# Shaping a minibinder against a bacterial DUF309 protein

The starting design is a 65-residue, three-helix minibinder, and its target is a bacterial DUF309 domain-containing protein.

Target: MRLLLVNEKENISRLFHAGLGHYHSKNFFDAHEVWEELWSEYYLADRKFIQGLIQLSVSFVHLENGNVKGAKSLLKKCREKFESFSGIQRGINMKVLLESIEQVHTAYEAEDFPNDFDWDLVPVLE

Starting design: MATNEERLAKIARRRRRQLEIRKAKGDLSPPVLERLLEEFLDVAAEPFDLGEPARRVIREVIAAL

The predicted pose of the binder on its target:
Amino acid sequence: MRLLLVNEKENISRLFHAGLGHYHSKNFFDAHEVWEELWSEYYLADRKFIQGLIQLSVSFVHLENGNVKGAKSLLKKCREKFESFSGIQRGINMKVLLESIEQVHTAYEAEDFPNDFDWDLVPVLE
Amino acid sequence: MATNEERLAKIARRRRRQLEIRKAKGDLSPPVLERLLEEFLDVAAEPFDLGEPARRVIREVIAAL
């Protein structure tokens, strides 16, 4: 019992941080896959927050694949989820994240989008 | 890369797994199931644009409870 409880918490932390690693390396498909595993295999109090991270990652997967409509749709969905949170969530500053997402949204709505999208606009999760 | 059939099967498996976890905790009342259907559909086909096939699979998973 004690070992199983330690493994569950360690597995949740491992999956969350592996997803951050992939995300920060701009491996957005891998970030989404790892966070989907976390979302599917555990009973999480903050599952809406994890869903938001999945959708943020998938927005960029769609953009990489030329699916402009999908990129815009997922950005809107993740923003709606993150708006339910404030302060620090899993070490991430929600005000800074939402401000960064607004900058991505503005770029997504630009007349020349998706041309010359500035990948430095990808929100930093810290 | 997986086929769309394999991707649909993975979606079904992951959603079924989450339902099993909640059932074991006694957290599958009708209001919870309605909310879960909405949540499950919200992320259905996200990276692959599977559309209505993914929604159908998710509805079938919940209906099989």

The binder's first helix lays K10, R14, R15 and R17 against an acidic stretch of the target formed by E33, E36 and E41, then reaches toward target Y43. Its second helix crosses target W39 and forms salt bridges with target R47, K77 and K81. In the loop that follows, binder P47 rests against target F29, H32 and V58.

All structures and binding outcomes here come from computation, with nothing measured. Substitutions always refer to the binder, and each variant is built on and compared with the working design, the best one so far.

## The two contacting helices

The first variant combines R15M and Q18R in helix 1, and is predicted to weaken binding. R15 forms a salt bridge with target E36 and lies against target W39, while the uncharged methionine finds no steady partner. R18 keeps the glutamine's hydrogen bond to the target backbone at W39 but loses those at S40 and Y42. Either loss could matter.

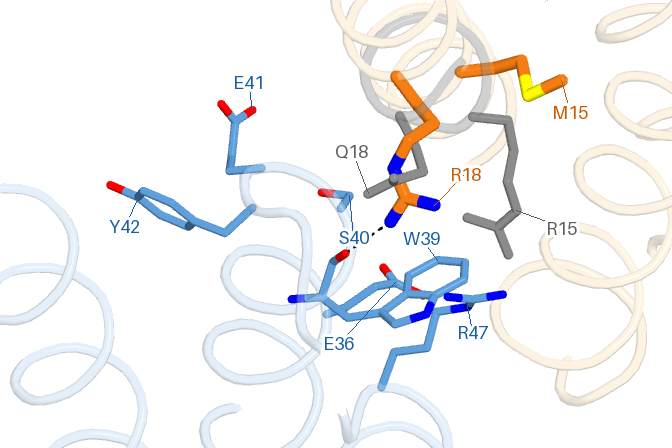
Q18R and R15M near target E36, W39 and S40, with old side chains in gray, new ones in orange and target residues in blue. Dashes in these pictures mark polar contacts in a single prediction; the text follows the consensus of the predictions, so the two can differ.

R22Y with V43Q gives a better predicted binder. R22 sits uncomfortably close to the like charge of target R47. Tyrosine instead packs against that arginine and hydrogen-bonds to it, while still touching target Y43. On helix 2, Q43 keeps the valine's contact with target W39 and adds hydrogen bonds to target E36 and Q51. Both substitutions enter the working design.

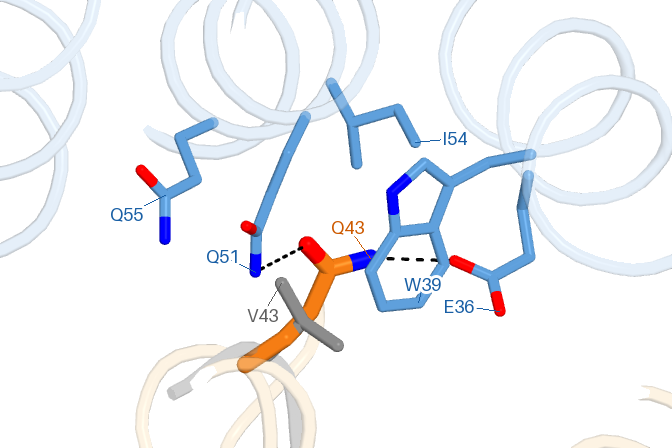
V43Q among target E36, W39 and Q51.

## The loop after helix 2

P47E is computed to be strongly unfavorable. Proline nestles against target F29, H32, V58 and V61, and with glutamate the binder can no longer be placed reliably. Putting a charge in this largely nonpolar patch is probably costly, as may be losing proline's restraint on the loop.

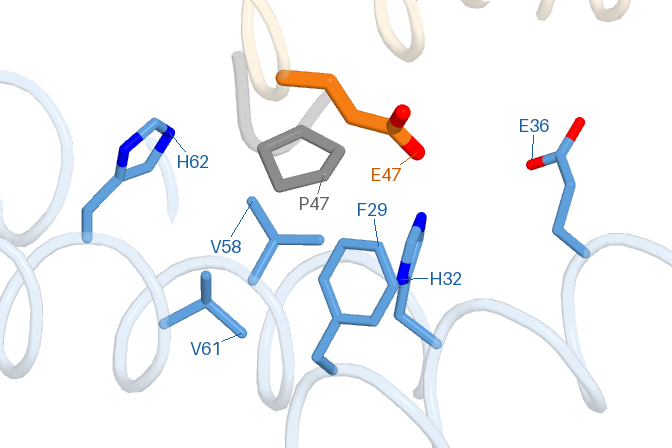
P47E, laid onto the earlier design's pose, near target F29, H32, V58 and V61.

## The far end of helix 1

Making I21L and Y22I together yields a poorer predicted binder. L21 still touches target E41 but no longer Y43. I22 reaches target Y43 yet gives up the tyrosine's packing and hydrogen bond with target R47. Binder K25 and D27 also lose contacts with target Y43, suggesting that this whole end sits less snugly.

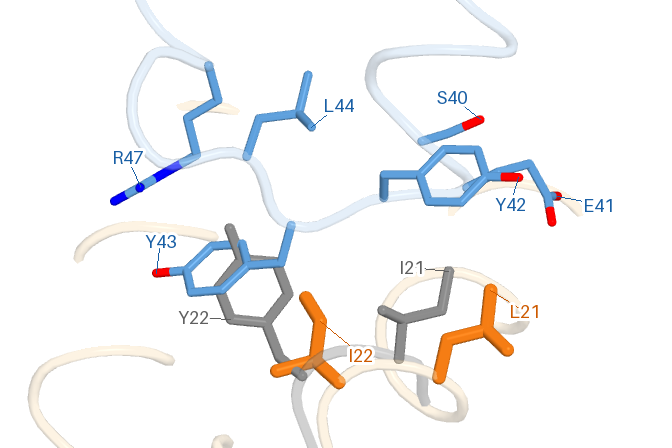
I21L and Y22I beside target E41, Y43 and R47.

I21V on its own is predicted to strengthen binding. Valine retains the isoleucine's contacts with target E41 and Y43 and adds target Y42. The smaller side chain may let the helix settle closer to this target loop. V21 is carried forward.

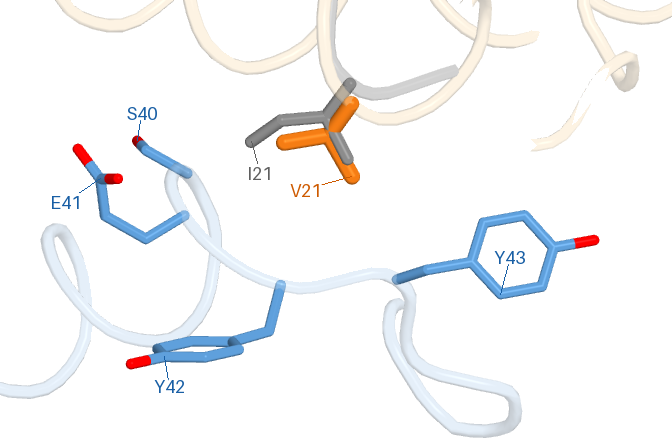
I21V against target E41, Y42 and Y43.

## Helix 2 and its neighbors

The combination of R17K, R35Y and E46L is predicted to weaken binding sharply. K17 still touches target E41 but lacks the arginine's salt bridge. In the loop, E46 lies against target V58 and L74, whereas L46 only grazes target H32 and H62. Y35 makes a hydrogen bond to target Q51 where R35 had no steady partner, but binder E39 loses its salt bridge to target R47. No single cause stands out.

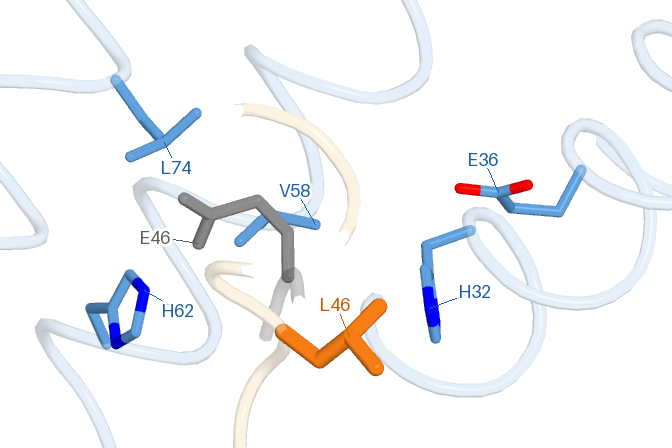
E46L near target H32, V58, H62 and L74.

Restoring the original valine with Q43V is computed to be unfavorable. Valine packs against target W39, Q51, I54 and Q55, but cannot make the glutamine's hydrogen bonds to target E36 and Q51. Binder Y22 also loses hold of target R47. This lone reversal shows that glutamine contributes, probably because its amide suits the polar groups around it.

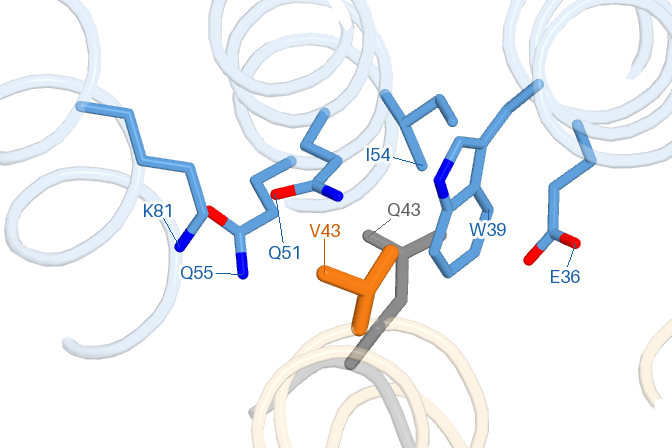
Q43V among target E36, W39, Q51, I54 and Q55.

A variant carrying R14H, Q43R and F48L is a much poorer predicted binder, with no dependable modelled placement. It disturbs separate regions at once: R14's salt bridge to target E33, Q43's hydrogen bonds, and F48's packing on target F29. Their individual costs cannot be separated.

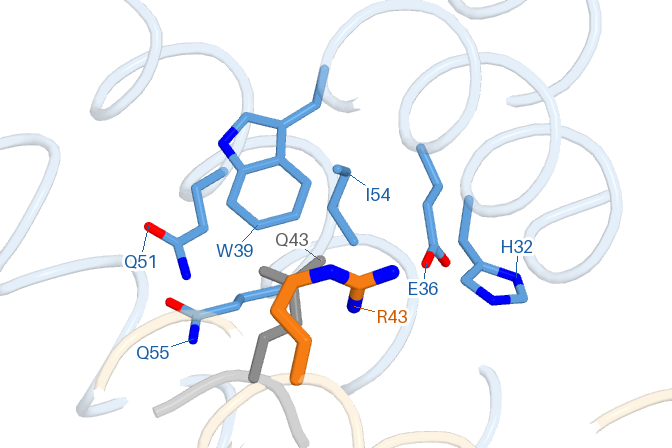
Q43R near target E36, W39 and Q51.

Predicted binding also weakens greatly with Q43V, E46S and F48P. V43 again gives up the glutamine's hydrogen bonds. S46 only brushes the target where E46 packed against it, and P48 loses the phenylalanine's contact with target F29. Since Q43V alone does less harm, the loop substitutions probably add to the damage.

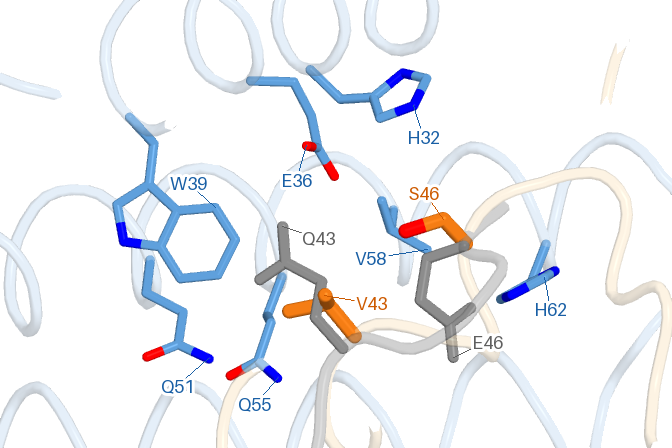
Q43V and E46S near target W39, Q51, V58 and H62.

## Around the acidic stretch

R15F is computed to be highly unfavorable. Arginine pairs its charge with target E36 while lying against target W39. Phenylalanine might seem a natural partner for tryptophan, but it holds on to neither residue. This single substitution suggests that the site needs arginine's reach and charge more than a hydrophobic ring.

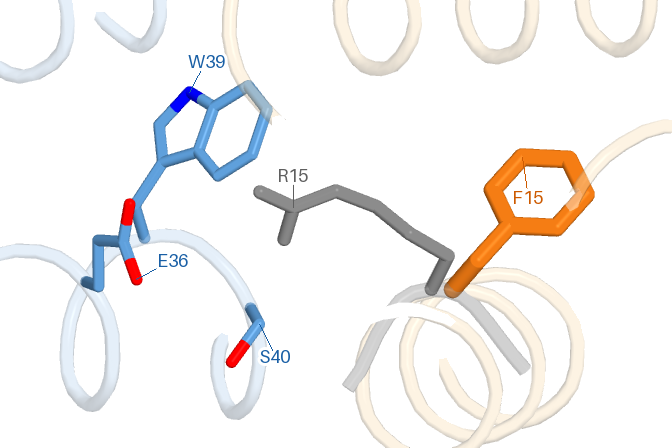
R15F beside target E36, W39 and S40.

Together, R15N, D42Y and Q43R are predicted to weaken binding. The short N15 makes no lasting contact, though R43 now forms a salt bridge to target E36 in R15's stead. Y42 packs against target Q55 and L74 but gives up the aspartate's salt bridges to target K77 and K81. Supplying the charge from helix 2 apparently does not cover the combined losses.

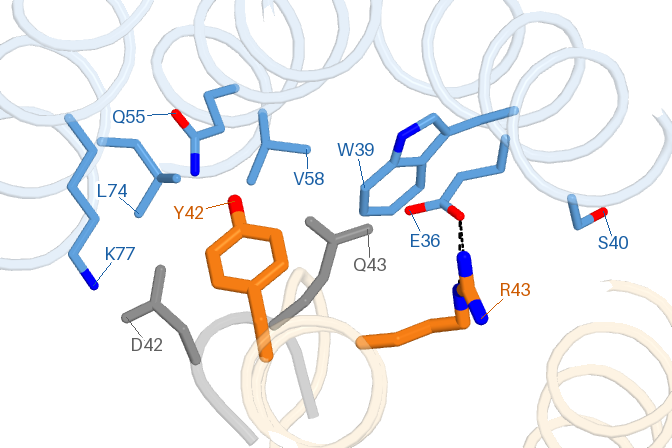
D42Y and Q43R, with the old binder laid onto the new pose, near target E36, W39, Q55, L74 and K77.

Even the conservative R14K makes a poorer predicted binder. Arginine engages both the side chain and the backbone of target E33, and packs against target E36 and S40. Lysine only pairs with target E36, and binder Q43 loses its hydrogen bond to that residue. Arginine's broad, branched tip seems to matter beyond its charge.

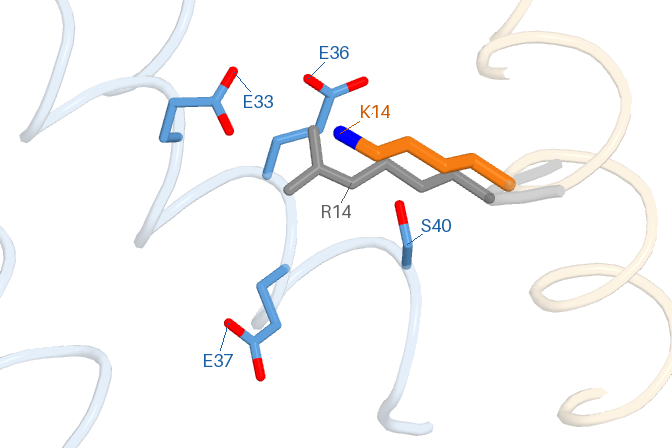
R14K among target E33, E36, E37 and S40.

## Along helix 2 and into the loop

D42Q with D49S leaves predicted binding essentially unchanged, and the working design stays as it is. Q42 trades the aspartate's salt bridges for a hydrogen bond to target K81 and keeps the backbone hydrogen bond with target K77. S49 hydrogen-bonds to target N67, which D49 only skims in the working design. Neutral polar groups may suffice here, or a gain and a loss may cancel.

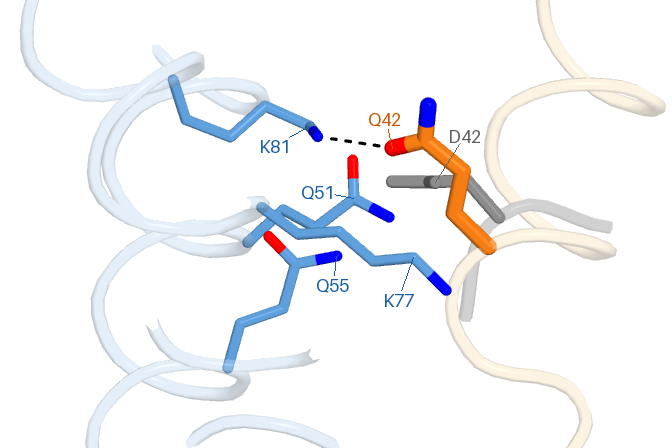
D42Q near target Q55, K77 and K81.

L36E is predicted to weaken binding severely. The leucine hardly meets target R47, and the glutamate finds no stable partner. Yet the whole binder shifts, with K10 and R14 losing their salt bridges to target E33. The leucine's slight contact does not explain this; it may instead support the packing of the binder's own helices.

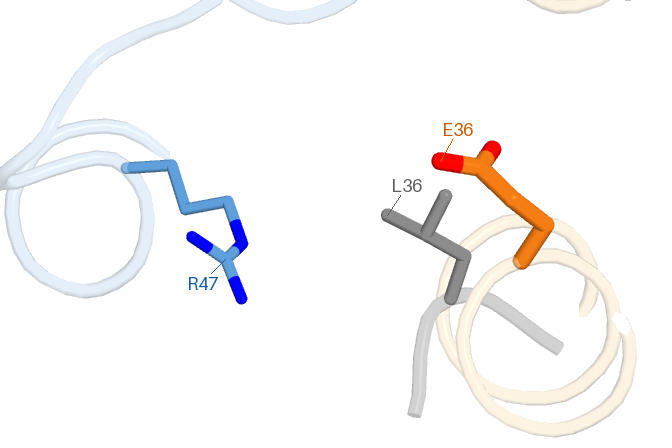
L36E near target R47.

## Both ends of the interface

Introducing R17Y, V21E and K25W into helix 1 is computed to be very unfavorable, and leaves the binder's position uncertain. R17Y removes the charge that pairs with target E41, V21E puts a like charge beside that same glutamate, and K25W adds bulk next to target Y43. Repulsion and crowding are both plausible causes.

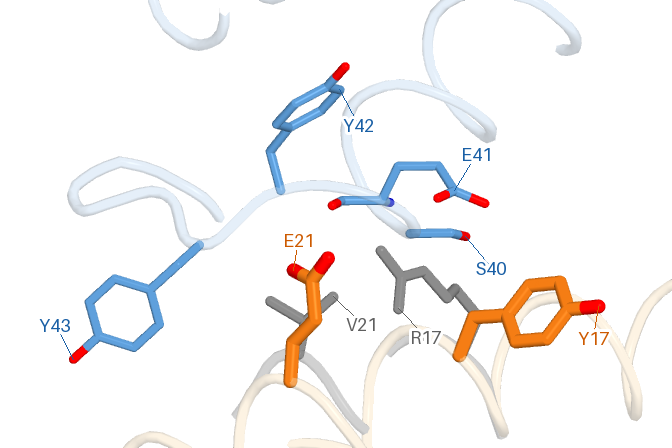
V21E and R17Y, laid onto the earlier design's pose, near target E41, Y42 and Y43.

L41V, E46D and R56E together produce a better predicted binder. Binder positions 41 and 56 have no steady target contact before or after. D46 gives up the glutamate's packing on target V58 and L74 and only grazes target H62. Meanwhile, binder Q43 makes new contacts with target Q55, K77 and K81, as D42 loses some of its own. The benefit may come from this local rearrangement, but no one substitution can be credited. All three are kept.

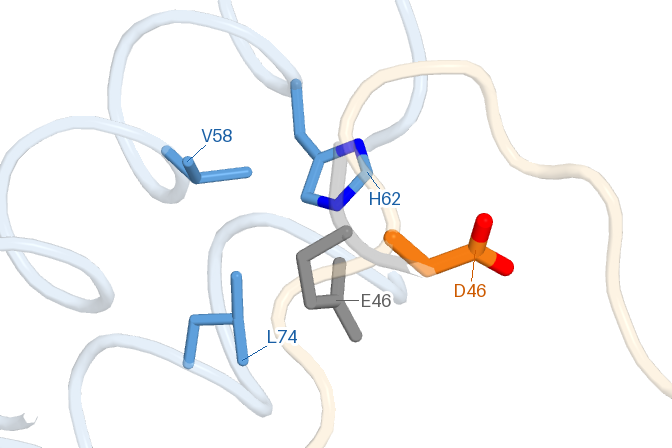
E46D near target V58, H62 and L74.

## The resulting design

The best design overall carries I21V, R22Y, L41V, V43Q, E46D and R56E. It is a far better predicted binder than the start, with a confidently modelled interface.

Final design: MATNEERLAKIARRRRRQLEVYKAKGDLSPPVLERLLEEFVDQAADPFDLGEPAREVIREVIAAL

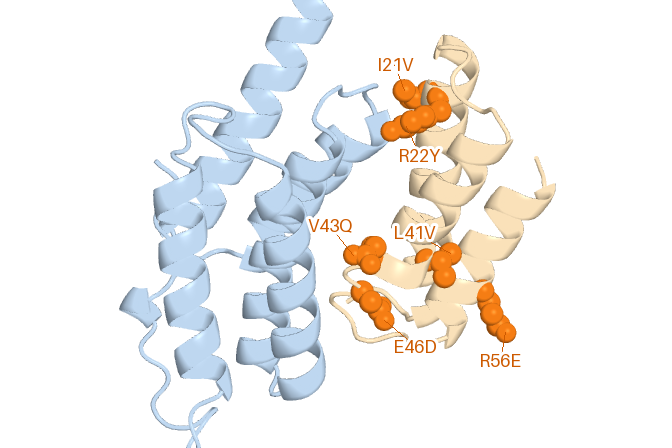
The final complex, with the target in pale blue, the binder in pale orange and side chains that differ from the start as orange spheres.

## What this target wants

The predictions favor a positively charged helix along target E33, E36 and E41. Arginine is preferred at binder positions 14 and 15, with K10 and R17 completing the row. Beside the target's Y42 and Y43, they favor a small, nonpolar valine at binder position 21. Tyrosine at 22 suits target Y43 and R47, although it was never tested alone.

On helix 2, glutamine is favored over valine at binder position 43, where it can hydrogen-bond to nearby polar groups. Position 42 appears to tolerate a neutral amide. In the loop, the predictions support keeping P47 against target F29, H32 and V58 and, less directly, F48 against target F29.

They disfavor removing the charge at binder position 15, swapping R14 for lysine, and putting glutamate at 47 or 36. L36 appears to be worth keeping even though it scarcely meets the target.